# Nanobody mutations against a RelE/ParE family toxin

The target is a type II toxin-antitoxin system RelE/ParE family toxin from Maricaulis.

Target sequence: MGRDWRLTPLAEQSLREIARWTIETFGQNQAAAYMNDLIARCSELANGQAFEQNCSQLVDSAMPEDMCFSRCGQHFIVFVRDSDFVTIIEILHARSNLPARLSNLGEK

Starting nanobody, numbered sequentially: QVQLVESGGALVQPGGSLRLSCAASGFTVRKANMRWYRQAPGKEREWVAGMFPFVDITSYEDSVKGRFTISRDDARNTVYLQMNSLKPEDTAVYYCNVFTSTEYWGQGTQVTVSS

Computed backbone of the complex, before any changes:
Amino acid sequence: MGRDWRLTPLAEQSLREIARWTIETFGQNQAAAYMNDLIARCSELANGQAFEQNCSQLVDSAMPEDMCFSRCGQHFIVFVRDSDFVTIIEILHARSNLPARLSNLGEK
Amino acid sequence: QVQLVESGGALVQPGGSLRLSCAASGFTVRKANMRWYRQAPGKEREWVAGMFPFVDITSYEDSVKGRFTISRDDARNTVYLQMNSLKPEDTAVYYCNVFTSTEYWGQGTQVTVSS
Repeated sequence: MGRDWRLTPLAEQSLREIARWTIETFGQNQAAAYMNDLIARCSELANGQAFEQNCSQLVDSAMPEDMCFSRCGQHFIVFVRDSDFVTIIEILHARSNLPARLSNLGEK
Repeated sequence: QVQLVESGGALVQPGGSLRLSCAASGFTVRKANMRWYRQAPGKEREWVAGMFPFVDITSYEDSVKGRFTISRDDARNTVYLQMNSLKPEDTAVYYCNVFTSTEYWGQGTQVTVSS
């Protein structure tokens, strides 16, 4: 198996908001399926088995070199990887201004 | 290997209470969609309650709202179904279910509500 993975509090809050919105918009079953897709992608990223891109490809050199993202459905999963963990930093909607949002995450 | 083992099913009188447990192994319950289903004799298995991964969002079938509560204990890797104000129509085999890329089911535990 590859690395374990975890969510930051910011990513957990985003996940909560995604779940509530999806329940309200599409119902319980669709929300559960979509949440499973997001969780499965996190596991695939931890195992090195999903497509990912380095955030520096979208944002100039102010970006942490090890920060990456991966698209899953209508969201981007933003994460960092170290020897022990993949840490999910945030989950951003695909219609957001990704370069701007990534720049803000990179500052801290 | 994913395993789910339900327990706590019993014979109870109408109006009584039971707590069902689902001990999980092979995965972390906090990271999964955990659900309870039930199947009465001669009927199809029906969804009862669900709990989303990480967040405290729960959901219930209309006939059990206000009476049943799903919860989890991350330290014990266990999911519960607290059933209050039980009615004869709640009589069924109750199944724990995890929803990932594949569905996994426990063996079921019998709940019988009868005077």

All structures and binding outcomes here are computed predictions, not experimental measurements.

## F to L at position 54, I to V at position 57

The modeled complex suggests that these mutations tighten binding relative to the starting nanobody. In the binder's CDR2, L54 keeps target W5 and L7 but gives up L15, while V57 adds target R16 and A19 to its contact with R20. Smaller hydrophobic side chains may seat the loop better. This mutant becomes the parent, the best design so far.

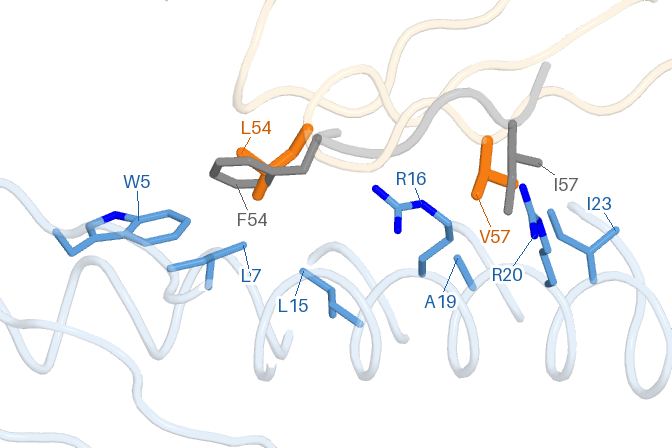
F to L at position 54 and I to V at position 57 near target W5, L7 and R20, with old side chains gray, new ones orange and target residues blue. Throughout, dashed lines are the polar contacts of just the one model drawn; only those that persist from model to model count as bonds in the text.

## V to L at position 57, F to M at position 99

Against the target, this mutant is predicted to perform far worse than the parent. The pose shifts: binder L57 trades target R16, A19 and R20 for I23, Q28 and A32, while M99 in CDR3 loses target A32 and A33. The longer leucine may fit the original site poorly.

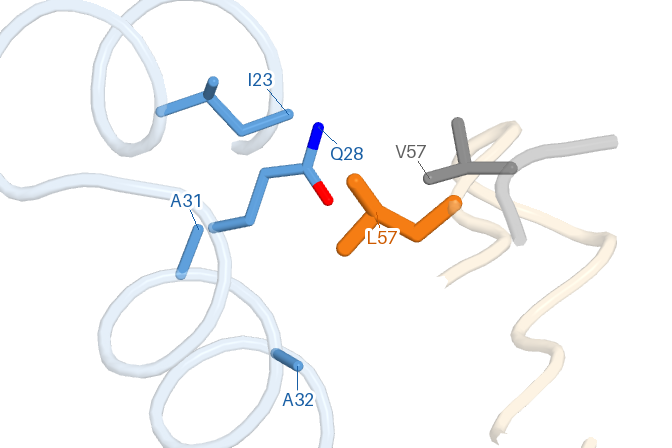
V to L at position 57 near target I23, Q28 and A32, with the old binder laid onto the new pose.

## F to V at position 52, V to W at position 57, S to M at position 59

This mutant's predicted engagement with the target fades sharply. The parent's F52 covers target A19, I23, A31, A32 and M35. Shrinking it while enlarging two CDR2 neighbors leaves no reliable pose, so the cause cannot be traced.

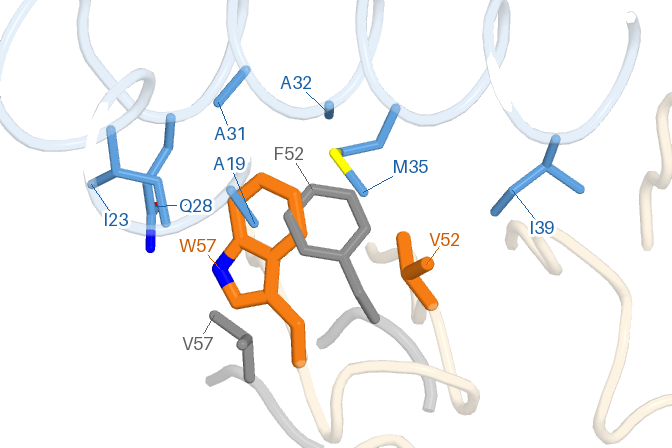
F to V at position 52 and V to W at position 57 near target A19, I23 and M35.

## V to T at position 55, S to D at position 59, F to Y at position 99

With these mutations introduced, predicted affinity holds steady, and the parent is kept. Binder T55, shaped like valine, still rests on target L15 and R16, though its backbone hydrogen bond to R16 is lost. Binder D59 keeps target I23, and Y99 keeps A32 and A33.

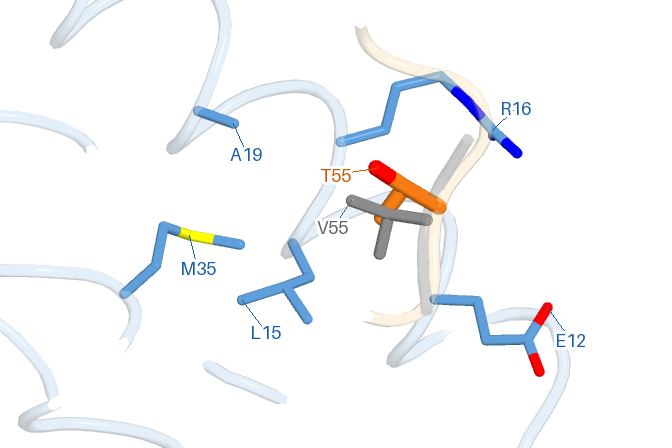
V to T at position 55 near target L15 and R16.

## L to Y at position 54, V to L at position 55

Modeling suggests that this pair greatly loosens binding. Binder Y54 loses target L7, and L55 loses the backbone hydrogen bond to target R16, although binder D56 gains a salt bridge there. A bulky, polar-tipped ring may suit this hydrophobic patch poorly.

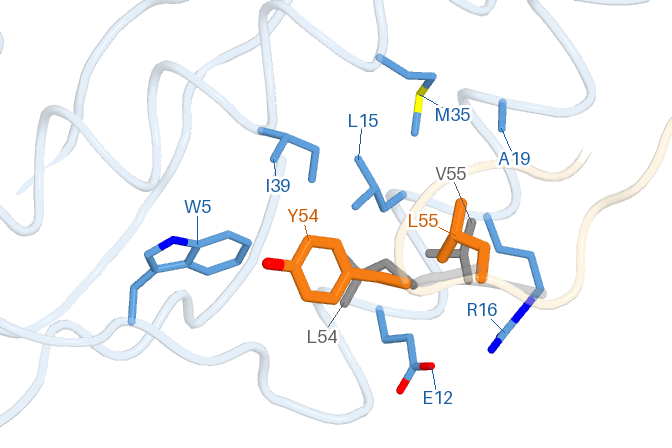
L to Y at position 54 and V to L at position 55 near target W5, L15 and R16.

## S to F at position 59, F to N at position 99

The F59/N99 form is predicted to perform on a par with the parent, which stays. Binder F59 adds target Q28 to its I23 contact, while N99 keeps only the backbone hydrogen bond to target N36. The gain and loss may cancel.

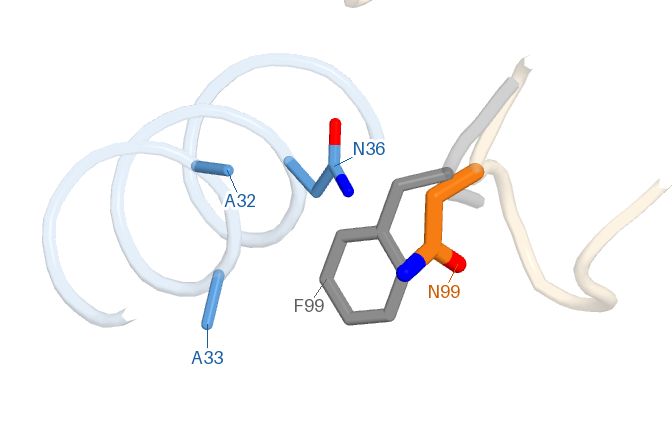
F to N at position 99 near target A32, A33 and N36.

## K to W at position 31, V to H at position 55

This mutant's engagement likely weakens greatly, and its placement is uncertain. In CDR1, the parent's K31 forms a salt bridge with target D4 and a hydrogen bond to the W5 backbone. Tryptophan cannot supply that charge, though binder H55 may also be responsible.

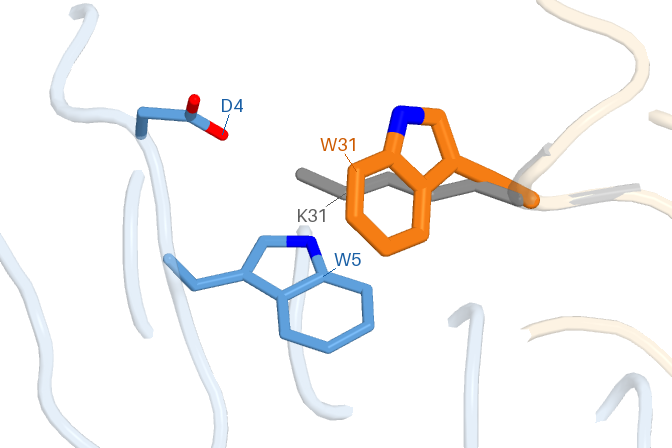
K to W at position 31 near target D4 and W5, with the mutant laid onto the parent's pose.

## N to L at position 33, V to Y at position 57

With these mutations in place, predicted affinity falls steeply. Binder L33 still touches target A32, and Y57 still touches R16, A19 and R20. Binder V55 loses its hydrogen bond and S59 its contact with target I23, but the contacts hardly explain so large a drop.

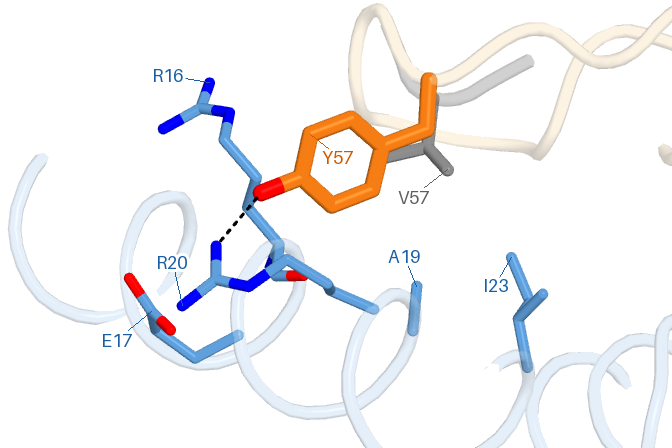
V to Y at position 57 near target R16, A19 and R20.

## F to Y at position 52, V to D at position 55

The model suggests that these mutations greatly loosen binding, and it finds no dependable pose. They bring a hydroxyl and a charge to binder positions that faced hydrophobic target residues, including M35 and L15, where shedding water may be costly.

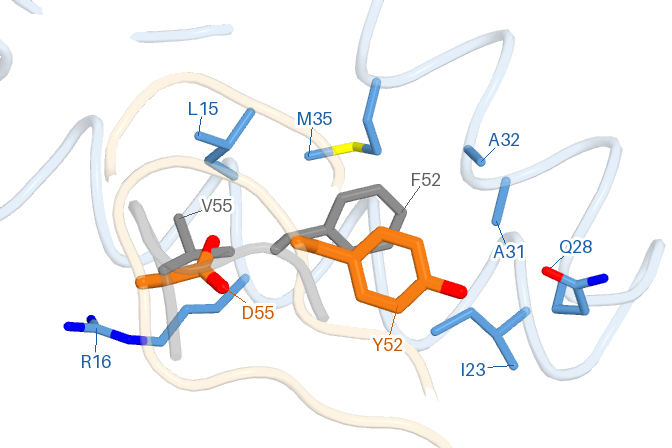
F to Y at position 52 and V to D at position 55 near target L15, I23 and M35.

## N to Y at position 33, V to A at position 57

This form is expected to perform far worse than the parent, with no settled pose. Alanine removes much of the binder surface that met target R16, A19 and R20, and binder Y33 may crowd F52, since both positions face target A32.

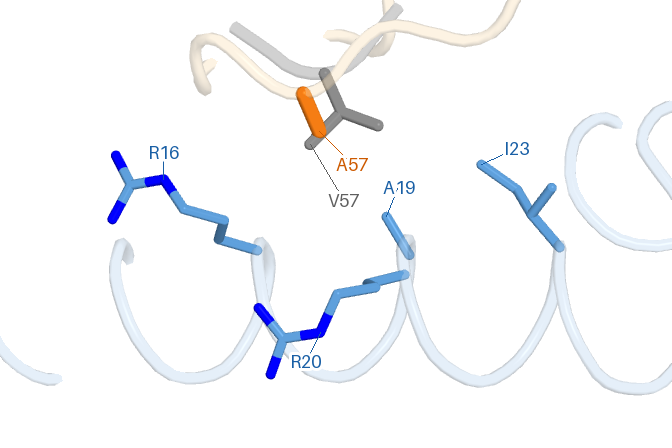
V to A at position 57 near target R16, A19 and R20.

## L to F at position 54, F to K at position 99

This mutant's engagement likely fades markedly. Binder F54 regains target L15, but K99 loses target A32 and A33, and binder K31 no longer lies against target W5. Lysine may be a poor partner for the two alanines, although the restored ring could contribute.

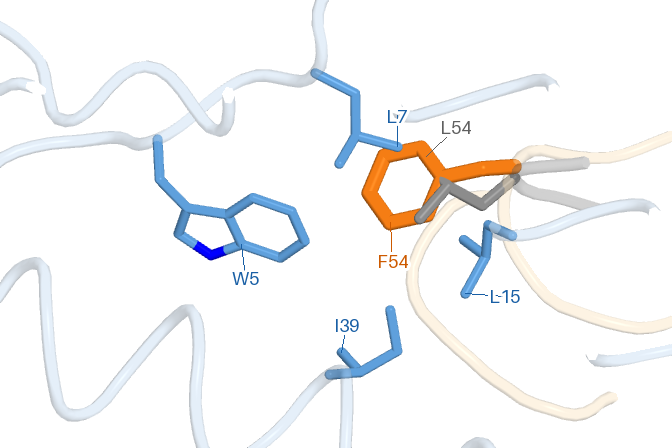
L to F at position 54 near target W5, L7, L15 and I39.

## N to Y at position 33, F to S at position 52

With this pair introduced, predicted affinity rises. Binder S52 only grazes target A19 and M35, while Y33 covers A32 and M35, and binder P53 regains target M35 and I39. Serine plausibly makes room for the tyrosine, which would help explain why Y33 fared badly alongside F52. This mutant becomes the parent.

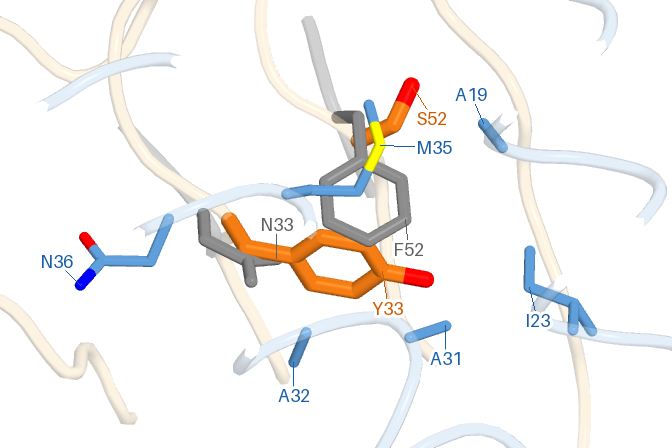
N to Y at position 33 and F to S at position 52 near target A19, A32 and M35.

## M to T at position 34, F to L at position 99, S to G at position 101

The modeled complex suggests that these mutations tighten binding. Binder F99 had only a marginal contact with target N36, whereas L99 lies against A32 and N36. Binder G101 takes over the backbone hydrogen bond to N36 from T100, perhaps through glycine's flexibility. Position 34 has no lasting target contact before or after. All three mutations are carried forward, their separate effects unknown.

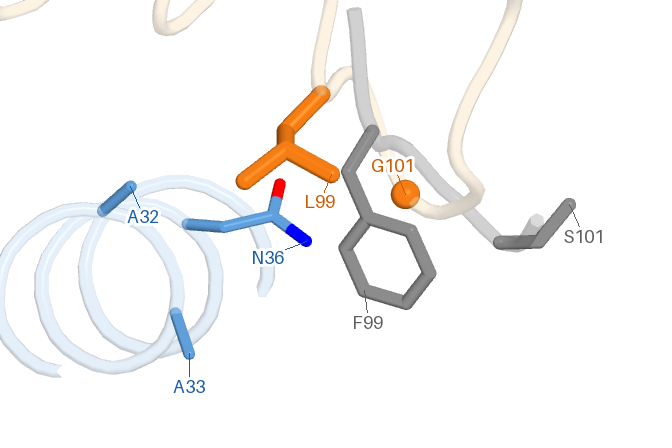
F to L at position 99 and S to G at position 101 near target A32 and N36.

## R to G at position 35, G to A at position 101

This form is predicted to perform far worse than the parent. Removing binder R35 eliminates hydrogen bonds to target Q28 and N29, and A101 loses the one to N36. Binder K31 also parts from target D4. These polar anchors probably matter collectively.

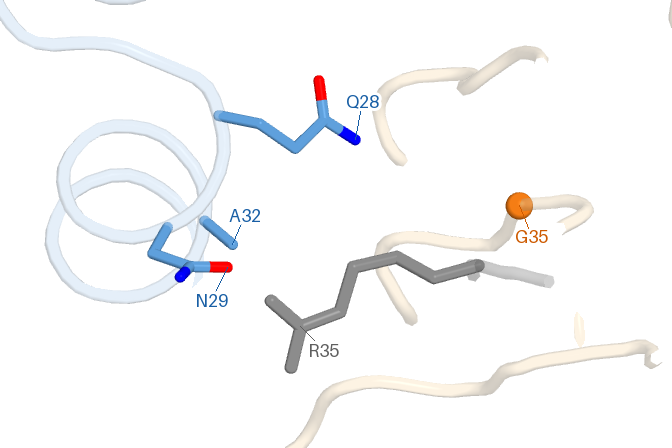
R to G at position 35 near target Q28, N29 and A32.

## Y to S at position 33, L to F at position 54, L to K at position 99

This mutant's predicted engagement drops sharply. Binder S33 loses target M35, and K99 exchanges target A32 and N36 for A33, while F54 adds target I39. With both positions 33 and 52 small, the center of the interface is probably underfilled.

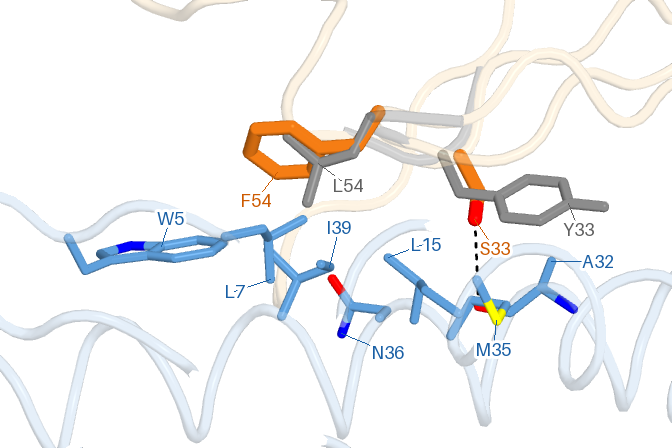
Y to S at position 33 and L to F at position 54 near target L15, M35 and I39.

## K to R at position 31, V to L at position 57, L to W at position 99

With these mutations introduced, computed affinity falls. Binder R31 preserves the salt bridge to target D4, but L57 trades target R16 for I23, and both W99 and binder R35 lose target A32. The larger residues at 57 and 99 are the likelier causes.

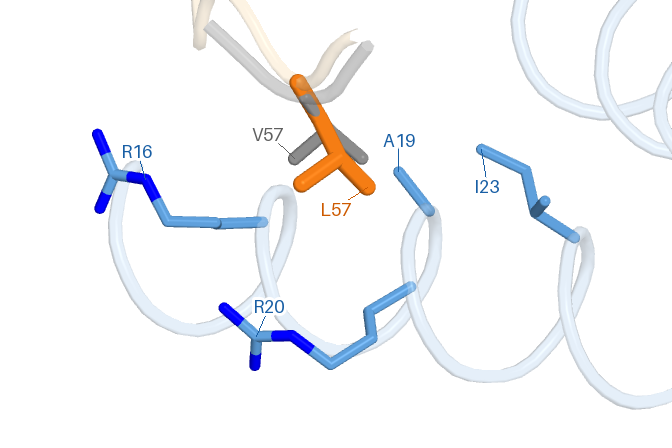
V to L at position 57 near target R16, R20 and I23.

## S to I at position 59, G to R at position 101

Modeling suggests that this pair loosens binding considerably. Binder I59 adds target Q28, but R101 cedes the hydrogen bond with target N36 to binder T100. Since position 59 has accepted larger residues, losing glycine seems the likelier problem.

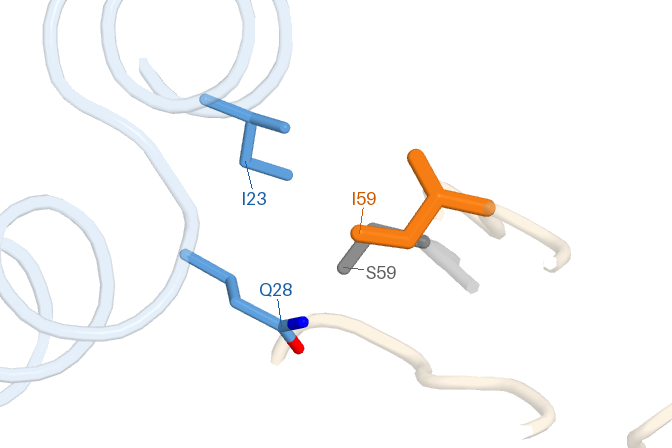
S to I at position 59 near target I23 and Q28.

## R to K at position 30, S to D at position 59

The K30/D59 form is predicted to match the parent, which is retained. Binder R30 only brushed target E12, so K30 loses little by making no stable contact. Binder D59 keeps target I23.

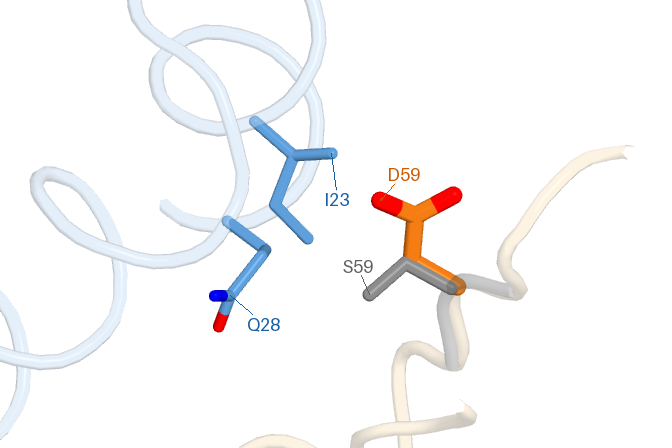
S to D at position 59 near target I23 and Q28.

## L to V at position 54, V to I at position 55, L to I at position 99

This mutant's engagement likely remains steady, and the parent stands. Binder V54 loses target L7, while I55 keeps target E12, L15 and R16, and I99 keeps A32 and N36. These sites appear to tolerate similar aliphatic side chains.

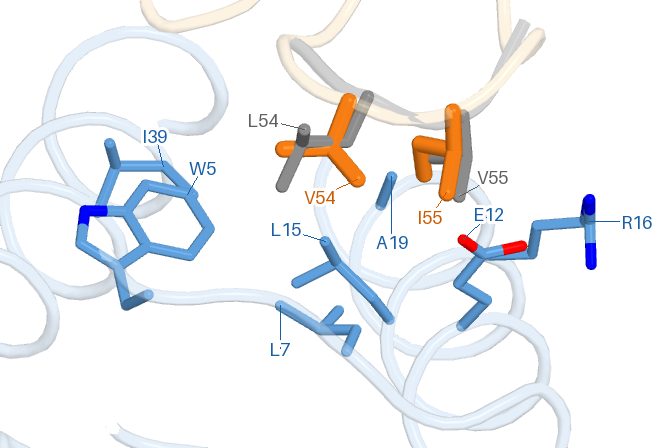
L to V at position 54 and V to I at position 55 near target W5, L7 and L15.

## The final design and what the target favors

The best design carries Y33, T34, S52, L54, V57, L99 and G101. Its interface is confidently modeled, and it is predicted to bind far better than the starting nanobody.

Final sequence: QVQLVESGGALVQPGGSLRLSCAASGFTVRKAYTRWYRQAPGKEREWVAGMSPLVDVTSYEDSVKGRFTISRDDARNTVYLQMNSLKPEDTAVYYCNVLTGTEYWGQGTQVTVSS

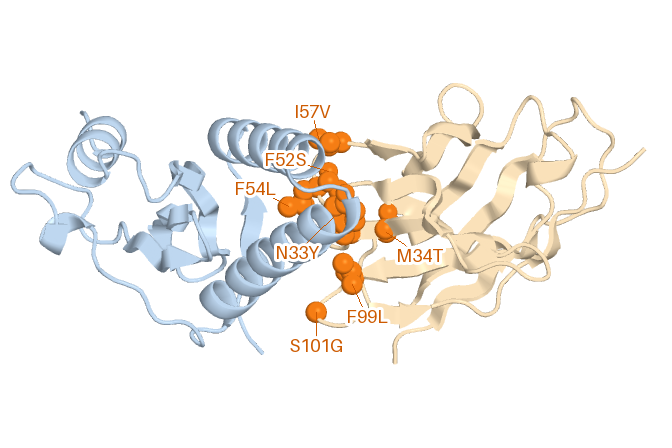
The final complex, with the target pale blue, the binder pale orange and side chains that differ from the start as orange spheres.

The predictions favor compact hydrophobic residues in CDR2: leucine or valine at 54 against target W5 and L15, a beta-branched residue at 55 against L15 and R16, and valine at 57 against R16, A19 and R20. Over target A32 and M35, they favor tyrosine at binder position 33 paired with serine at 52, and leucine or isoleucine at 99 beside A32 and N36.

The favored polar anchors are a positive charge at binder position 31 for target D4, arginine at 35 for Q28 and N29, framework W47 for Q28, and glycine at 101 for a backbone hydrogen bond to N36. Binder positions 30 and 59 appear more forgiving.

Although every mutation was tested in combination, the predictions argue against aromatic residues at 54, anything larger than valine at 57, lysine at 99, replacing R35 or G101, and making positions 33 and 52 both large or both small.